Biochemist: The target is the YopX protein domain-containing protein from Clostridium botulinum, with this sequence: MRKIKFRAWDKIDEKIREVTLIDFEYKKVKLLNDYTDESYLRNFEEVILLEYTGLKDVNNKEFYEGDILHIEIKDKKIKNKIIASSNEVVEHKGYKFGVVWGGHRDFIGLDGFYNTTFKVIGNVYEDSKLLQEG

The starting binder is a nanobody, numbered sequentially along its chain: QVQLVETGGGLVQPGGSLRLSCTASGFTREPLFTTWYRQAPGKQRELVAVILNFNNETNYTDSVRGRFTISRDNTKNMVYLQMNSLKPEDTAVYYCNVDGDDSWGQGTQVTVSS

Structure prediction before any mutation:
Amino acid sequence: MRKIKFRAWDKIDEKIREVTLIDFEYKKVKLLNDYTDESYLRNFEEVILLEYTGLKDVNNKEFYEGDILHIEIKDKKIKNKIIASSNEVVEHKGYKFGVVWGGHRDFIGLDGFYNTTFKVIGNVYEDSKLLQEG
Amino acid sequence: QVQLVETGGGLVQPGGSLRLSCTASGFTREPLFTTWYRQAPGKQRELVAVILNFNNETNYTDSVRGRFTISRDNTKNMVYLQMNSLKPEDTAVYYCNVDGDDSWGQGTQVTVSS
């Protein structure tokens, strides 16, 4: 059964929140403040919805659109040798979740990686400095 | 099944150059990356160079950085390893591989000797 769930960047509070309801008729999103355990409403234009990818990282953590992954492509033949690594933002293009590796224009679906680990290290709204590289 | 053919090895003096070629076929999807490995007698196989097929980003083991260059020719489905300033410690059988596939070619012998 397909698991459908969202988080949201709340543009007003500047926080990532769990989404508990999406009302398409009235264009409202119900967000949970897990610190206060209180729910509240936002208009669609006041949030950025972040879809669950259906995937888990190396630590079994579910990850979402907008998360920053530390990605390591590993050599199957030479144990523990890292071939390439990068920190990239999870994006949704067309019907796939993926990344734009190394600032290049080419989108790579997450399903296109072989012998690769993903580790959630933050999200683009709160931790954008993690995308800094040489 | 993936088939790998390495060519271009030979006997060369220290400071010389060789260009290895890799032909890969039989893959069911476009490879994500291509690697060169080498194995000297009595030693474990080691990674030499990698190229990411989707953006041509490259990386090298420290002992060859600045001397070896990995490259691709998409029109011929070929991957190359240009080896310059060769040293006796570069003597090995060189293998290419795609996406860490379990198949290996015969490799190509590189011998650097005075």

Structural biologist: All structures and effects here are expectations from a prediction model, and real binding may differ.

Biochemist: Round one makes L52F and F54L in the binder's CDR2, and D99S in CDR3. What do these residues touch?

Structural biologist: On the target, L52 rests against A84 and W101, F54 against W101 and I108, and D99 against Y114. The combination is predicted to be harmful, with no reliable pose. Swapping large and small side chains may spoil the fit around target W101, though D99S could also contribute.

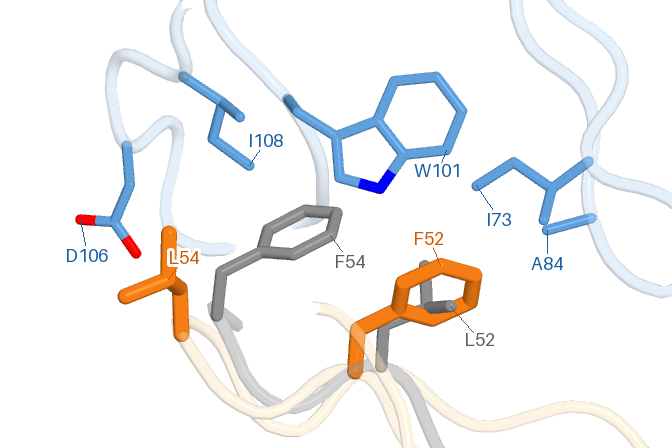
L52F and F54L near target A84, W101 and I108, with old side chains gray, new ones orange and target residues blue. In every panel, a dashed line is a polar contact in that particular model; only those that persist from model to model count as bonds in the text.

Biochemist: What about D101N, in CDR3?

Structural biologist: Binder D101 only grazes target K77. The predicted effect is positive, making this the running best. Asparagine grazes the same lysine, so the contacts don't explain the gain.

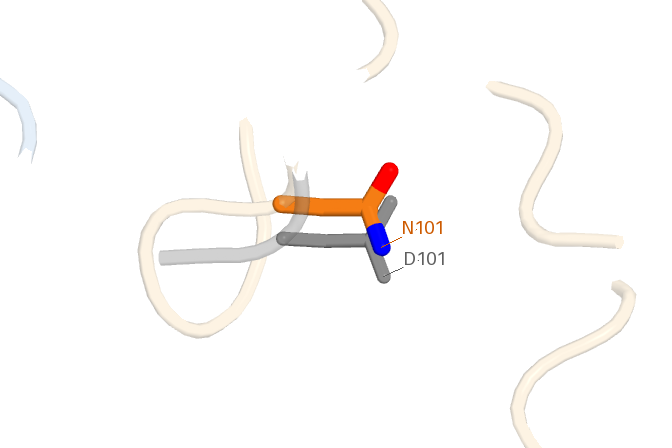
D101N, with no target residue near enough to draw.

Biochemist: Next come L32N in CDR1 and D102I in CDR3.

Structural biologist: L32 lies against target I73, F113 and Y114, while D102 forms a salt bridge with target K77. The pair is predicted to be very harmful, leaving no dependable pose. A polar amide probably suits that hydrophobic patch poorly, and isoleucine cannot pair with lysine's charge.

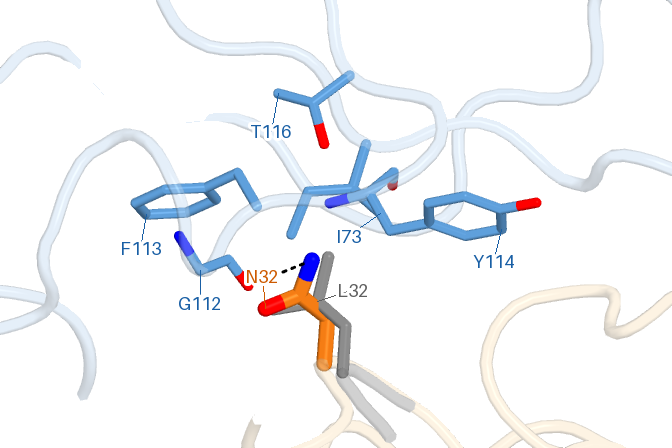
L32N beside target I73, F113 and Y114.

Biochemist: And N55S, in CDR2?

Structural biologist: N55 leans on target H104. The edit is predicted to be harmless but brings no gain, so it is not kept. A backbone hydrogen bond to H104 replaces the packing, apparently an even trade.

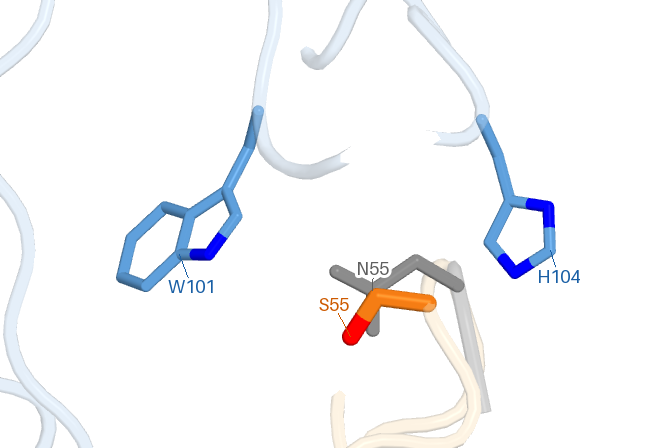
N55S near target W101 and H104.

Biochemist: How do R29G and F33W fare together in CDR1?

Structural biologist: R29 brushes target Y114, and F33 nestles against target I73 and I83. Here the predicted effect is negative, and the pose becomes uncertain. Tryptophan may be too bulky, or glycine may loosen the loop.

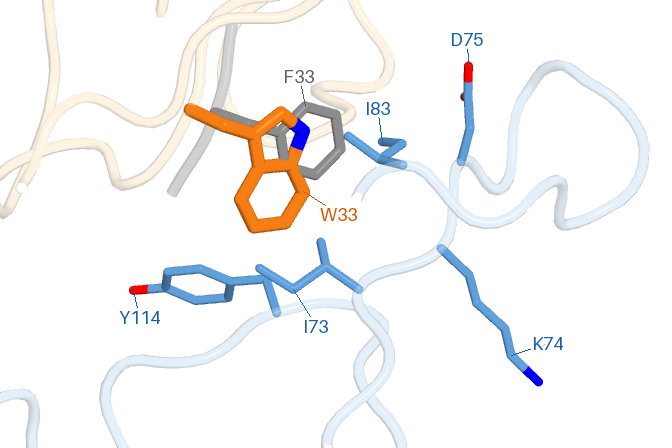
F33W among target I73, D75 and I83.

Biochemist: Suppose the edit is F33Y alone?

Structural biologist: Starting from the same contacts with I73 and I83, this is predicted to be helpful and joins the running best. Tyrosine keeps both and hydrogen-bonds to target N115. Binder D99 and N101 gain backbone hydrogen bonds to target N115 and K77 respectively, although F54 loses a contact with I73. The hydroxyl likely adds a polar anchor while the ring preserves the fit.

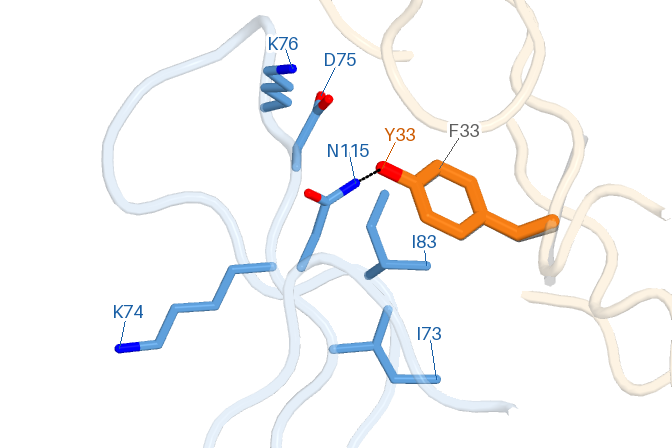
F33Y with target I73, I83 and N115.

Biochemist: Round seven combines R29S, Y33L and L52F.

Structural biologist: R29 now packs against and hydrogen-bonds to target Y114, Y33 holds I73, I83 and N115, and L52 meets A84. The predicted effect is strongly negative, with no convincing pose. Leucine lacks Y33's ring and hydroxyl, a plausible cost, but none of the edits is isolated.

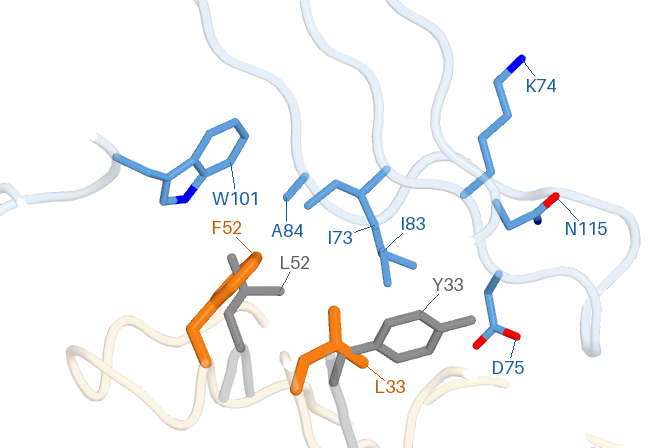
Y33L and L52F near target I73, I83, A84 and N115.

Biochemist: What happens with N97Y, in CDR3?

Structural biologist: N97 makes only glancing contact with target K77. Even so, the edit is predicted to be very harmful, and no trustworthy pose emerges. The ring may not fit this version of the loop, though the contacts cannot tell us.

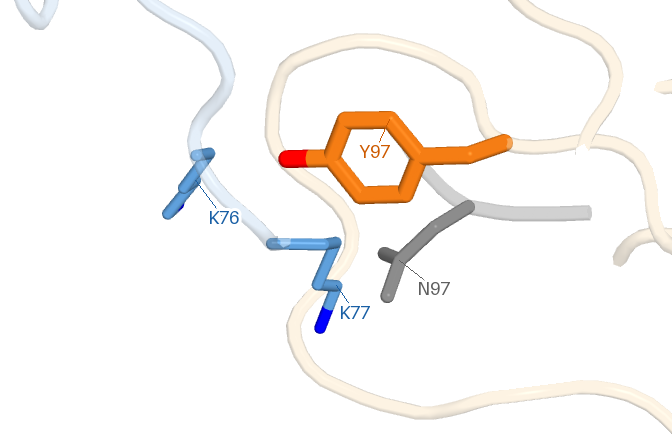
N97Y beside target K76 and K77.

Biochemist: Then R29Y, with G100E in CDR3?

Structural biologist: R29 has its hold on target Y114, and G100 skims target K76 and K77. The pair is predicted to be harmless, no more, and the running best stands. Neither new residue keeps a steady contact. Y33 and L47 gain target D75, and N59 bonds to target I83's backbone, perhaps offsetting lost contacts with N115 and H104. R29 seems dispensable here.

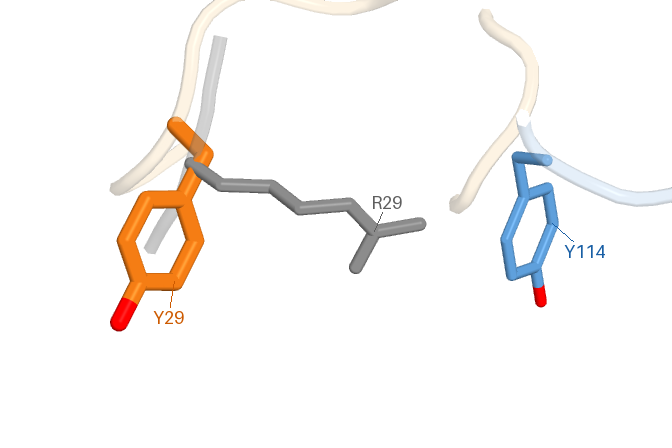
R29Y near target Y114.

Biochemist: Round ten pairs L32R with Y33F.

Structural biologist: L32 covers target I73, F113 and Y114, and Y33 contacts I73, I83 and N115. A large negative effect is predicted, without a credible pose. Phenylalanine at 33 was compatible with the starting pose, so I suspect arginine's charge on the hydrophobic patch, compounded by the lost hydroxyl.

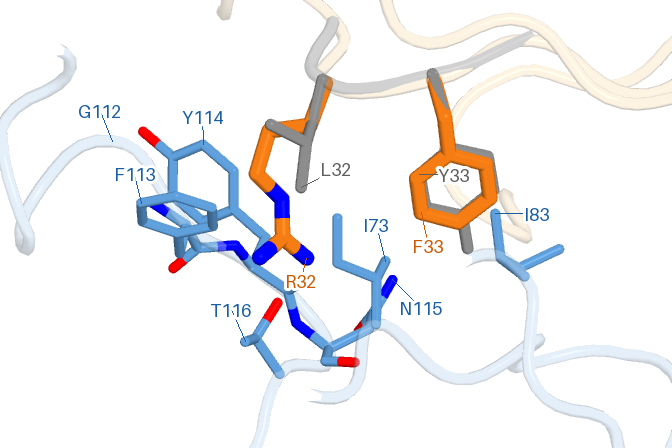
L32R and Y33F, laid onto the earlier design's pose, near target I73, F113, Y114 and N115.

Biochemist: What does N55Q do?

Structural biologist: N55 still rests on target H104. Lengthening it is predicted to be harmful. Glutamine reaches both H104 and W101 on the target, so extra contact is no guarantee of improvement, and the contacts don't account for the setback.

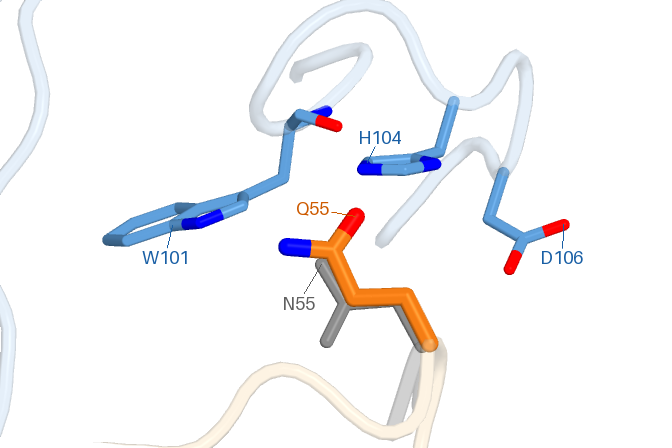
N55Q with target W101, H104 and D106.

Biochemist: And Y33F, D99L and D102N together?

Structural biologist: Besides its packing, Y33 hydrogen-bonds to target N115. So does D99, through backbone, while D102 pairs with target K77. The set is predicted to be very harmful, and the pose is unresolved. Disturbing several polar links at once may be too much.

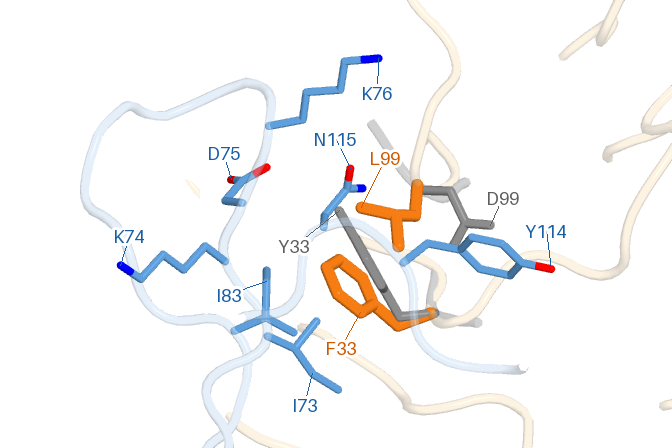
Y33F and D99L, laid onto the earlier design's pose, near target I73, Y114 and N115.

Biochemist: Round thirteen brings L32F and D102G.

Structural biologist: L32 sits on target I73, F113 and Y114, and D102 has its salt bridge to K77. The predicted effect is positive, and both enter the running best. F32 keeps those contacts and adds target I108 and G112, while binder G102 makes a backbone hydrogen bond to K77. Elsewhere, Y33 bonds to target K74's backbone, L52 moves from A84 to I73 and N97 packs against K77, while N55 loses H104 and N101 its bond to K77. The larger ring probably covers the patch better, but the edits share the credit. The salt bridge appears replaceable.

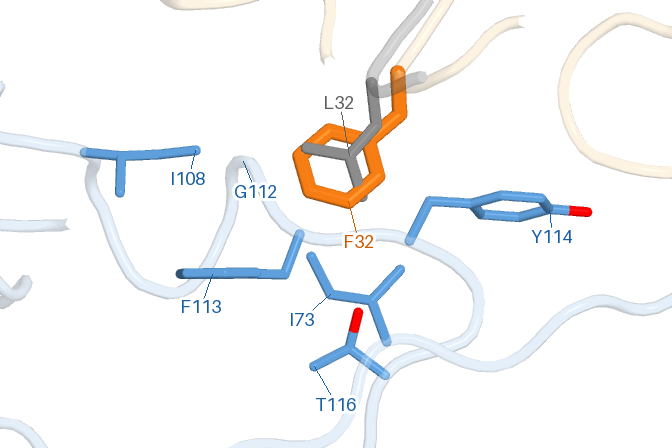
L32F against target I73, I108, G112, F113 and Y114.

Biochemist: How about F32P, D99A and N101R?

Structural biologist: F32 spans that patch, D99 touches target Y114 and bonds to N115, and N101 grazes K76, K77 and Y114. This trio is predicted to be very harmful, yielding no reliable pose. Proline removes the aromatic surface and may distort CDR1, and arginine could repel the target's lysines.

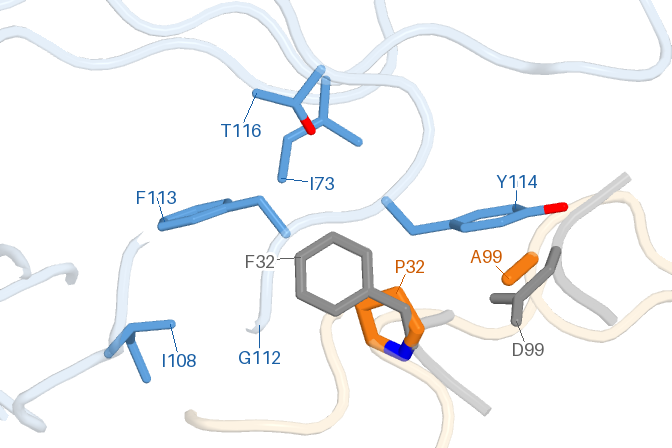
F32P and D99A near target I73, F113 and Y114.

Biochemist: Round fifteen makes N55S, N97Y and N101Q.

Structural biologist: N55 now lies against target D106 and N97 against K77, while N101 brushes K76, K77 and Y114. Together they are predicted to be helpful, and all are kept. Y97 packs along K77, S55 lightly touches target W101, H104 and D106, and Q101 grazes Y114. Y33 trades I73, K74 and N115 for Y114 and a hydrogen bond to D75. N97Y was very harmful alone in round eight, so its effect seems to depend on its surroundings. Perhaps G102 or Q101 lets the loop accommodate the ring.

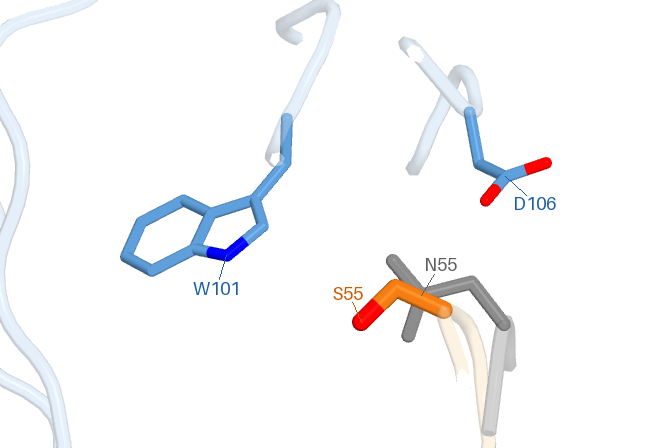
N55S near target W101 and D106.

Biochemist: Which design is best overall?

Structural biologist: That one, carrying L32F, F33Y, N55S, N97Y, D101Q and D102G. It is predicted to be far better than the start, with a confidently modelled interface: QVQLVETGGGLVQPGGSLRLSCTASGFTREPFYTTWYRQAPGKQRELVAVILNFSNETNYTDSVRGRFTISRDNTKNMVYLQMNSLKPEDTAVYYCYVDGQGSWGQGTQVTVSS

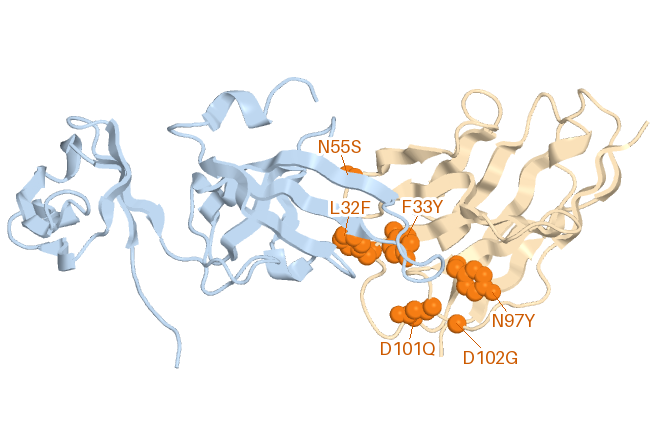
The final complex, with the target pale blue, the binder pale orange and side chains that differ from the start as orange spheres.

Biochemist: So what does this target want from a binder?

Structural biologist: The predictions favor a hydrophobic side chain at binder position 32, with phenylalanine covering target I73, F113 and Y114 in the best design. At 33 they favor tyrosine, whose ring meets target I83 while its hydroxyl can find polar partners. CDR2 supplies hydrophobic V50, L52 and F54 against target I83, I73, W101 and I108, with E57 hydrogen-bonding to W101 and the backbone of G103. D99 rests on target Y114.

The framework matters too: binder Y37 hydrogen-bonds to target D75, and L47 meets K81. Target K77 is held by packing from binder Y37, Y97 and W104 and a backbone hydrogen bond from binder G102, without a salt bridge. Neutral amides suit binder position 101.

The predictions discourage glutamine at 55, and tyrosine at 97 without its accompanying edits. Polar, charged or proline residues at 32, leucine or tryptophan at 33, phenylalanine at 52 and replacements for D99 also look risky, though they appear only in combinations.